Variants of a nanobody against dynein light chain

The target is dynein light chain, with the sequence: MADEKSTPTQATIKSADMADEMQKVAIQTAIDALEKHEIEKDIAAYIKRDFDKRYGPTWHVVVGKSFGSFCTHESGHFVYFYLGSIAILLFKAG

The starting binder is a nanobody, numbered sequentially along its chain: QVQLQESGGGLVQPGGSLRLSCAASGFSISDYNMYWVRQAPEKGLEWVSTILHLANLTYYADSVKGRFTVSRDNAKNTLYLQMNSLKPEDAAQYYCAKRLSPSSESPLLYRGQGTQVTVSS

Backbone model:
Amino acid sequence: MADEKSTPTQATIKSADMADEMQKVAIQTAIDALEKHEIEKDIAAYIKRDFDKRYGPTWHVVVGKSFGSFCTHESGHFVYFYLGSIAILLFKAG
Amino acid sequence: QVQLQESGGGLVQPGGSLRLSCAASGFSISDYNMYWVRQAPEKGLEWVSTILHLANLTYYADSVKGRFTVSRDNAKNTLYLQMNSLKPEDAAQYYCAKRLSPSSESPLLYRGQGTQVTVSS
């Protein structure tokens, strides 16, 4: 692997059906989004666009401080995690 | 309207400490990602630290990791940079900054006038 910094320290995976490497990409993509955008909708859009480009459509993203969720997703394509105080739901369906 | 006013710079010996302050007005510091950047003579701007407002996380350039700490006091609307174990390489004009537009991927930042940090060798 190319030069990985030892790493993102505040990510907490709450639930995942996703390969470990893809989970690492999801976390890093979300960190990048939080650095570039200050509004939850724009953060969600950034992550969705990146994942659609990397892995093919169709990804869905919810970003917020607290929410309930229940969704049907493609096998191996679901992760729900926190970065500090913000929750991110990312899954592929459709 | 929007103002950022940095202070707390000065002359310090190698290994010393300084605490920089950034007083903000015209917006609430708790609602924006905030940055510290620095510029040494004849060099471009270098990113130093970020505090992310939504996630409440902090990040640091590798060159300062473990020595510098960014924090904020929302009641005083003030951002801080605690700088410990200072090195001659840390000498620079230090600026606090925020993004010009919250919906833009533009790297452009609004920054204050800066405060000078000098480390004697």

Structures and binding outcomes alike are predictions, and none comes from measurement.

(1) Swap in p.Ala55Thr and the nanobody ends up a weaker predicted binder. Ala55, in the binder's CDR2 loop, uses its backbone to hydrogen-bond with target Ser85, whereas the threonine variant cannot be placed on the target with confidence. Backbone bonds require the two chains to approach closely, so there is probably little room for more than a methyl group here. The starting design remains the running best.

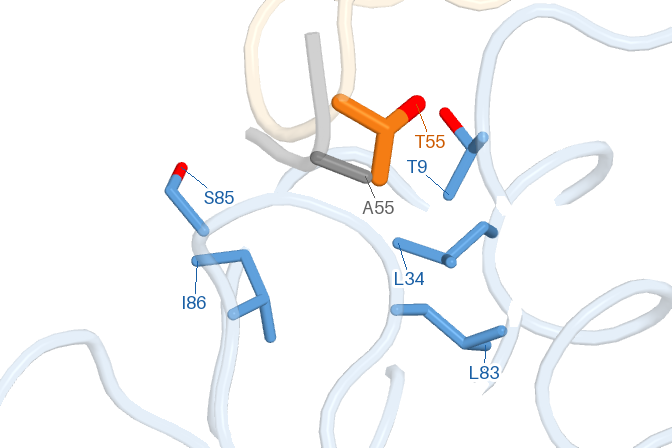
The p.Ala55Thr site, with the old side chain in gray, the new one in orange, and target residues including Leu34, Leu83 and Ser85 in blue. In every panel, a dashed line is a polar contact in that particular model; the text counts only contacts that most of the models share.

(2) What p.Leu54Thr does, in essence, is reduce predicted binding. Binder Leu54 rests against target Glu40 while its backbone hydrogen-bonds to target Ser85, and with threonine no reliable complex emerges. Threonine is shorter, more polar and branched next to the backbone, so it may fit poorly into the space that leucine fills. The mutation is dropped.

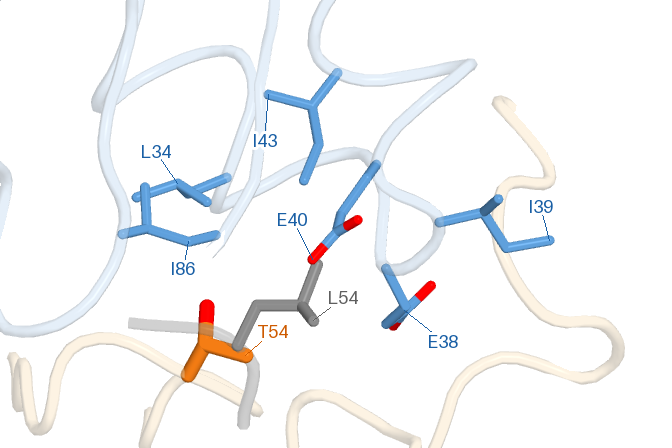
The p.Leu54Thr site, with target residues including Leu34, Ile39 and Glu40.

(3) Per the model, binding after p.Arg99Asp moves downward relative to the running best. Arg99, in the binder's CDR3, only grazes target Glu35, Lys36 and Glu38, yet the aspartate variant has no dependable binding position. A likely reason is electrostatic: a positive charge near two glutamates becomes a negative one, and repulsion needs no close contact. Arginine is retained.

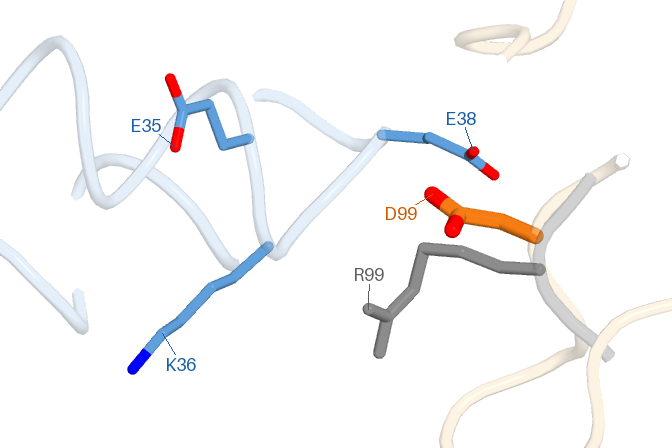
The p.Arg99Asp variant laid onto the earlier design's pose, beside target Glu35, Lys36 and Glu38.

(4) With p.Asn33His swapped in, the binder is expected to end up weaker. Asn33, in its CDR1, hydrogen-bonds to the backbone of target Leu34, lies against target Glu38 and bonds to that glutamate through its own backbone. With histidine, the arrangement of the complex is uncertain. The ring can form hydrogen bonds, but presumably not with the spacing that the compact amide provides. The running best is unchanged.

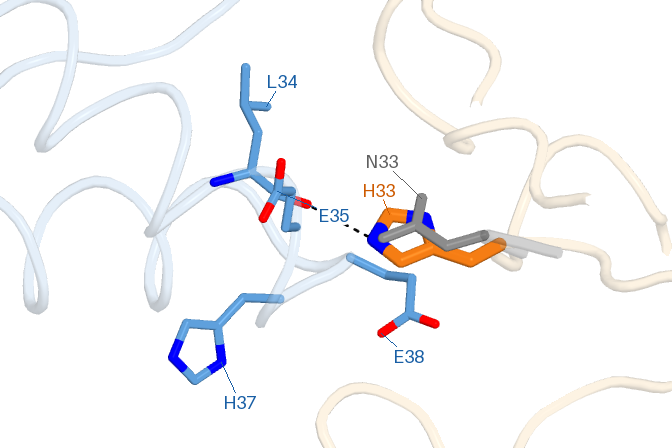
The p.Asn33His site, with target Leu34, Glu35, His37 and Glu38.

(5) The effect of p.Leu52Lys is to reduce computed binding. Leu52 of the binder's CDR2 sits against Leu34 and Glu35 on a target helix, and the lysine variant yields no trustworthy placement. Although a nearby glutamate might seem to invite a positive charge, this contact is probably nonpolar in character, and partly burying a lysine would carry the cost of stripping away its water. Leucine stays.

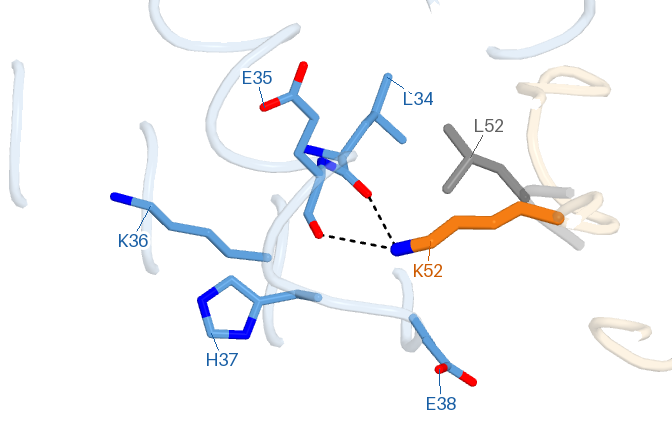
The p.Leu52Lys site, beside the target stretch from Leu34 to Glu38.

(6) According to the model, p.Ser103Arg moves binding upward from the running best. Ser103, in the binder's CDR3, makes a hydrogen bond to target Asp42. Arginine makes a salt bridge with the same residue and also lies against target Ile39. The charge pair and the longer side chain's packing appear to outweigh the approach to target Lys41, which is also positive. This variant becomes the running best.

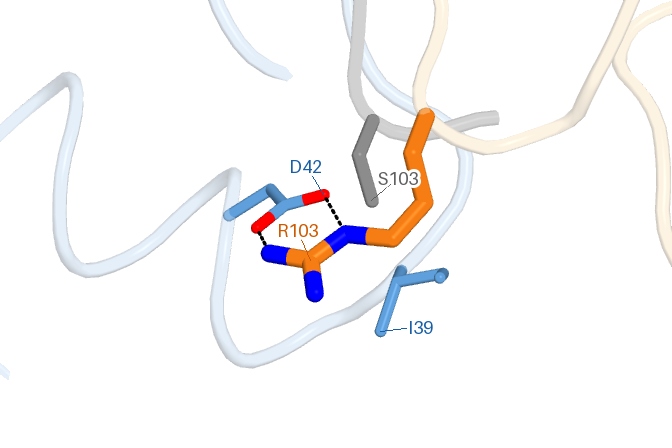
The p.Ser103Arg site, with target Ile39 and Asp42.

(7) Swap in p.Leu54Ile and the result is a far weaker predicted binder. In the running best, binder Leu54 nestles among target Leu34, Ile39 and Glu40 and keeps its backbone bond to target Ser85, but the isoleucine variant cannot be positioned reliably. Isoleucine matches leucine in size and is just as nonpolar, which points to shape. Like the threonine of round 2, it branches at the beta carbon, where it may crowd the bonded backbone. The mutation is not kept.

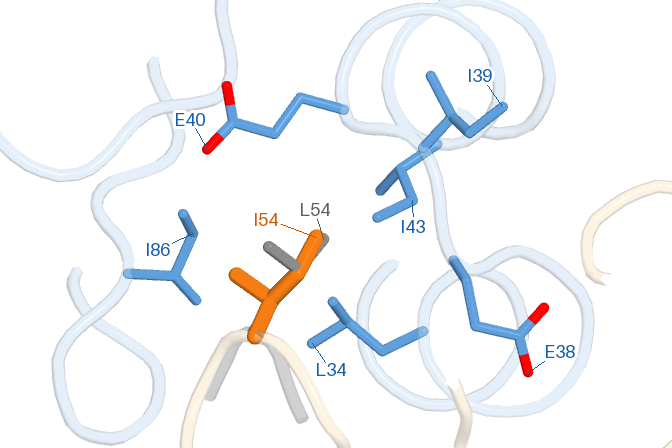
The p.Leu54Ile site, with target residues including Leu34, Ile39, Glu40 and Ile43.

(8) What p.Ala55His does is sharply reduce modelled binding. The backbone bonds between binder Ala55 and target Ser85 give way to a complex too uncertain to interpret. As with threonine in round 1, the simplest inference is that a larger side chain holds CDR2 away from the target loop. Alanine is retained.

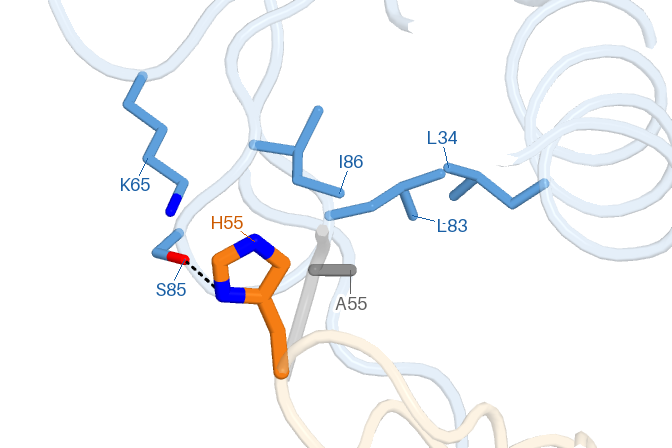
The p.Ala55His site, with target residues including Leu34, Lys65 and Ser85.

(9) Per the model, binding after p.Pro102Ser moves neither appreciably up nor down. Proline and serine at this binder CDR3 position both lean on target Glu38, suggesting that the rigid ring is dispensable. Elsewhere, binder Arg103 loses its packing with target Ile39, and binder Asp62 is no longer close to the like charge of target Asp3. These changes may offset each other. The running best keeps its proline.

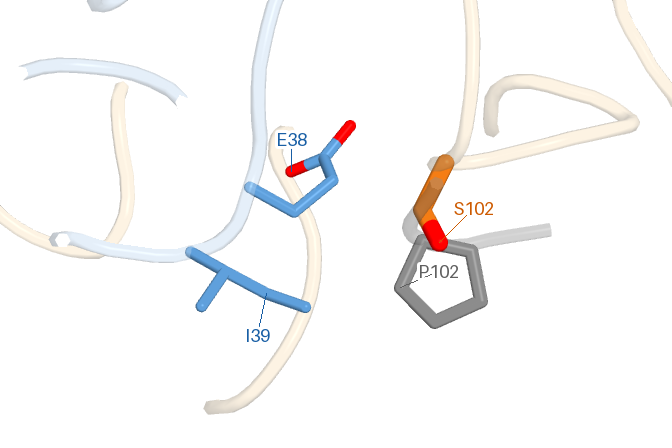
The p.Pro102Ser site, with target Glu38 and Ile39.

(10) Introduce p.Ala55Tyr and the binder ends up much weaker in the prediction. Alanine permits backbone pairing with target Ser85, while tyrosine leaves the nanobody without a well-defined position. Threonine, histidine and tyrosine differ considerably in chemistry but are all larger than alanine, which strengthens the case for a size limit. The mutation is set aside.

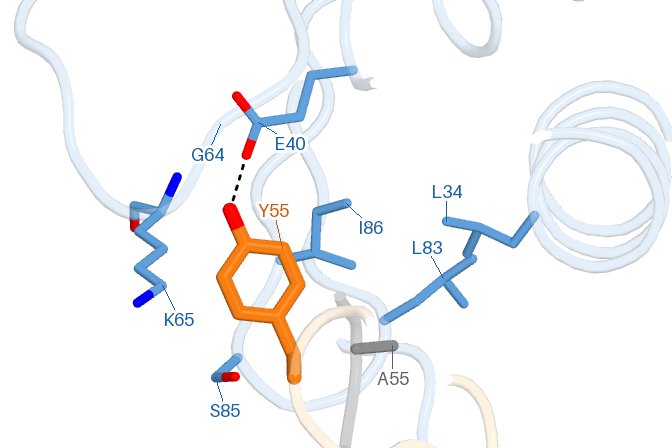
The p.Ala55Tyr site, with target residues including Glu40, Lys65, Ser85 and Ile86.

(11) What p.Ser104Tyr does, overall, is lower predicted binding. Neither residue at this binder CDR3 position makes a lasting contact with the target. Its neighbour Arg103, however, loses the salt bridge to target Asp42, along with its proximity to target Lys41. The bulky ring may therefore act indirectly, by shifting the loop that presents the arginine. Serine stays.

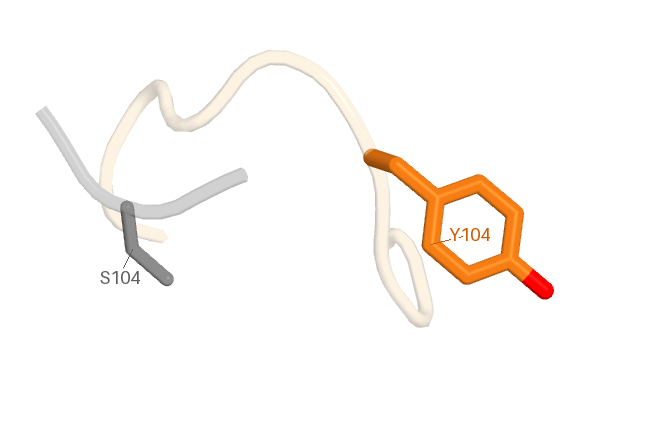
The p.Ser104Tyr site, with the old binder laid onto the new pose and no target residue near enough to draw.

(12) In the model, binding after p.Asn33His, now made alongside Arg103, moves far below the running best. Binder Asn33 again bonds to the backbone of target Leu34 and engages target Glu38, and histidine again gives no credible complex. The agreement with round 4 suggests that the CDR3 salt bridge cannot make up for a poor fit in CDR1. Asparagine is retained.

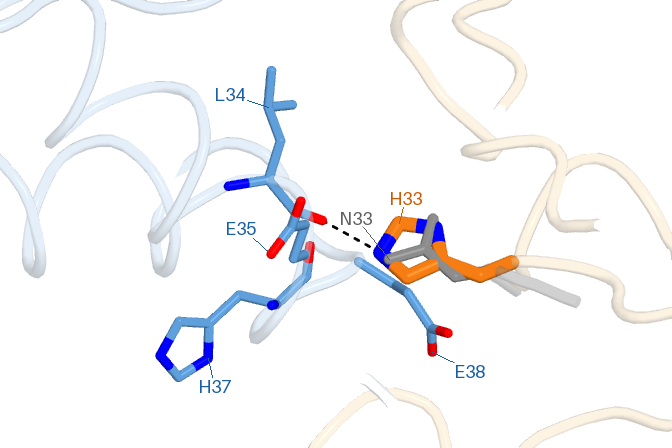
The p.Asn33His site, among target Leu34, Glu35, His37 and Glu38.

(13) Swap in p.Arg99Glu and the nanobody is predicted to bind far more weakly. Binder Arg99 makes only glancing contact with target Glu35, Lys36 and Glu38, and the glutamate variant cannot be located on the target with any assurance. Glutamate reaches farther than the aspartate of round 3 and still fares badly, so their shared negative charge is the likelier cause. The running best stands.

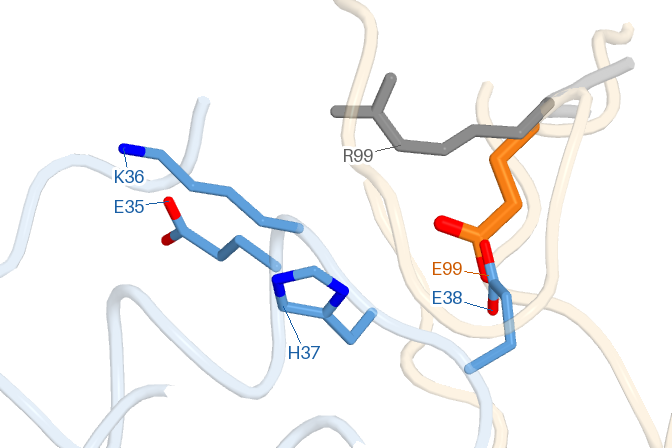
The p.Arg99Glu variant laid onto the earlier design's pose, beside target Glu35, Lys36, His37 and Glu38.

(14) The effect of p.Tyr32Leu is to reduce expected binding. Tyr32, in the binder's CDR1, merely brushes target Glu38, and the leucine variant's placement is uncertain. So light a contact does not explain the result, although the aromatic ring might support the loop that carries binder Asn33. Tyrosine is kept.

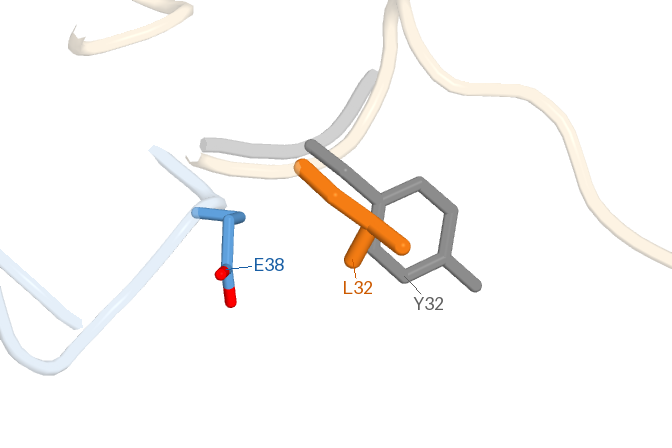
The p.Tyr32Leu site, with target Glu38.

(15) Per the model, binding after p.Tyr59Gln moves upward relative to the running best. Tyr59, in the binder's CDR2, lies against Ala2 and Thr7 near the target's amino terminus. Glutamine instead packs against and hydrogen-bonds to Glu35 on the target helix. Binder Ala55 also gains contact with target Leu34, and binder Asp62 is no longer near target Asp3. A neutral hydrogen-bond donor suits a carboxylate, and the helix may be a steadier partner than the terminal loop. The mutation is carried forward with Arg103.

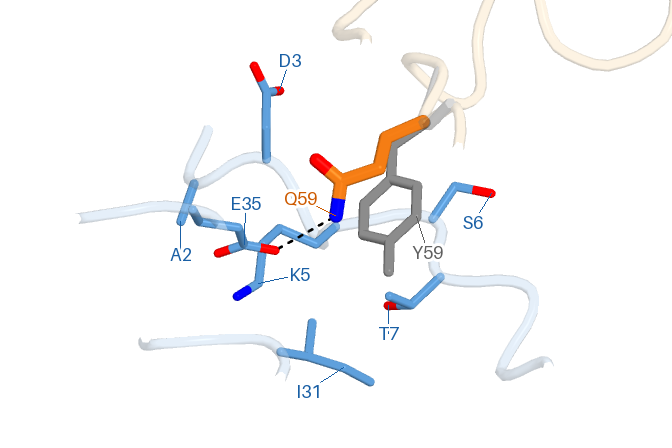
The p.Tyr59Gln site, with target residues including Ala2, Thr7, Ile31 and Glu35.

(16) What p.Pro102Arg does is boost predicted binding. In the running best, binder Pro102 now rests on target Ile39, whereas arginine hydrogen-bonds to the backbone of target Glu38. The gain comes despite the loss of a salt bridge between binder Arg99 and that glutamate. Since serine made little difference in round 9, albeit in an earlier background, the benefit probably reflects arginine's reach and charge more than the removal of proline. The mutation is kept.

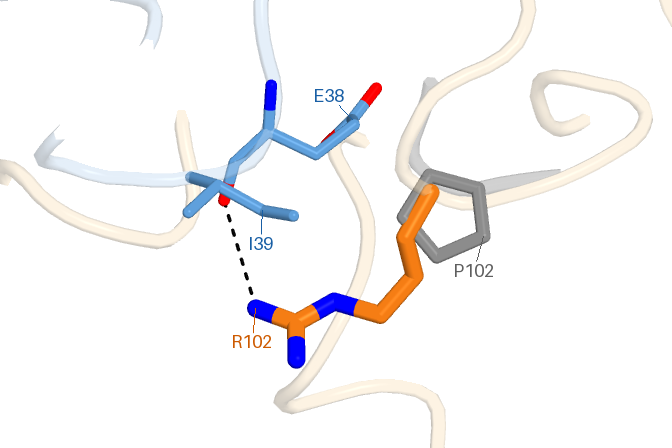
The p.Pro102Arg site, with target Glu38 and Ile39.

The best design overall combines p.Tyr59Gln, p.Pro102Arg and p.Ser103Arg. Its interface is modelled with confidence, and it is predicted to bind far better than the starting design.

Its sequence is: QVQLQESGGGLVQPGGSLRLSCAASGFSISDYNMYWVRQAPEKGLEWVSTILHLANLTQYADSVKGRFTVSRDNAKNTLYLQMNSLKPEDAAQYYCAKRLSRRSESPLLYRGQGTQVTVSS

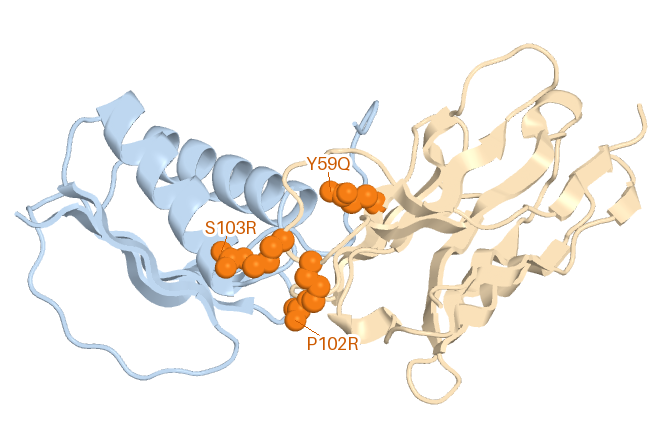
The whole final complex, with the target in pale blue, the binder in pale orange and the side chains that differ from the start as orange spheres.

Taken together, the predictions favor a binder that fits closely against the largely acidic target stretch from Leu34 to Asp42 and the neighbouring segment from Leu83 to Ser85. In the binder's CDR1 and CDR2, shape appears to matter most. The preferred residues are asparagine at 33 to bond with the target backbone, leucines at 52 and 54 for packing, and a small alanine at 55, where the backbone pairs with target Ser85. Glutamine at 59 adds a bond to target Glu35, and tyrosine is preferred over leucine at 32. Binder His53 bonds to target Glu38 and binder Leu57 covers target Leu83 and Gly84, although neither binder position is varied here.

In the binder's CDR3, the predictions favor long, positive side chains: arginines at 99 and 102 to reach the target backbone at Lys36 and Glu38, and arginine at 103 to pair with target Asp42. They disfavor acidic residues at binder position 99, lysine at 52, histidine at 33, beta branching at 54 and added bulk at 55. They also disfavor tyrosine at 104, which has no steady target contact of its own but may unsettle the salt bridge beside it.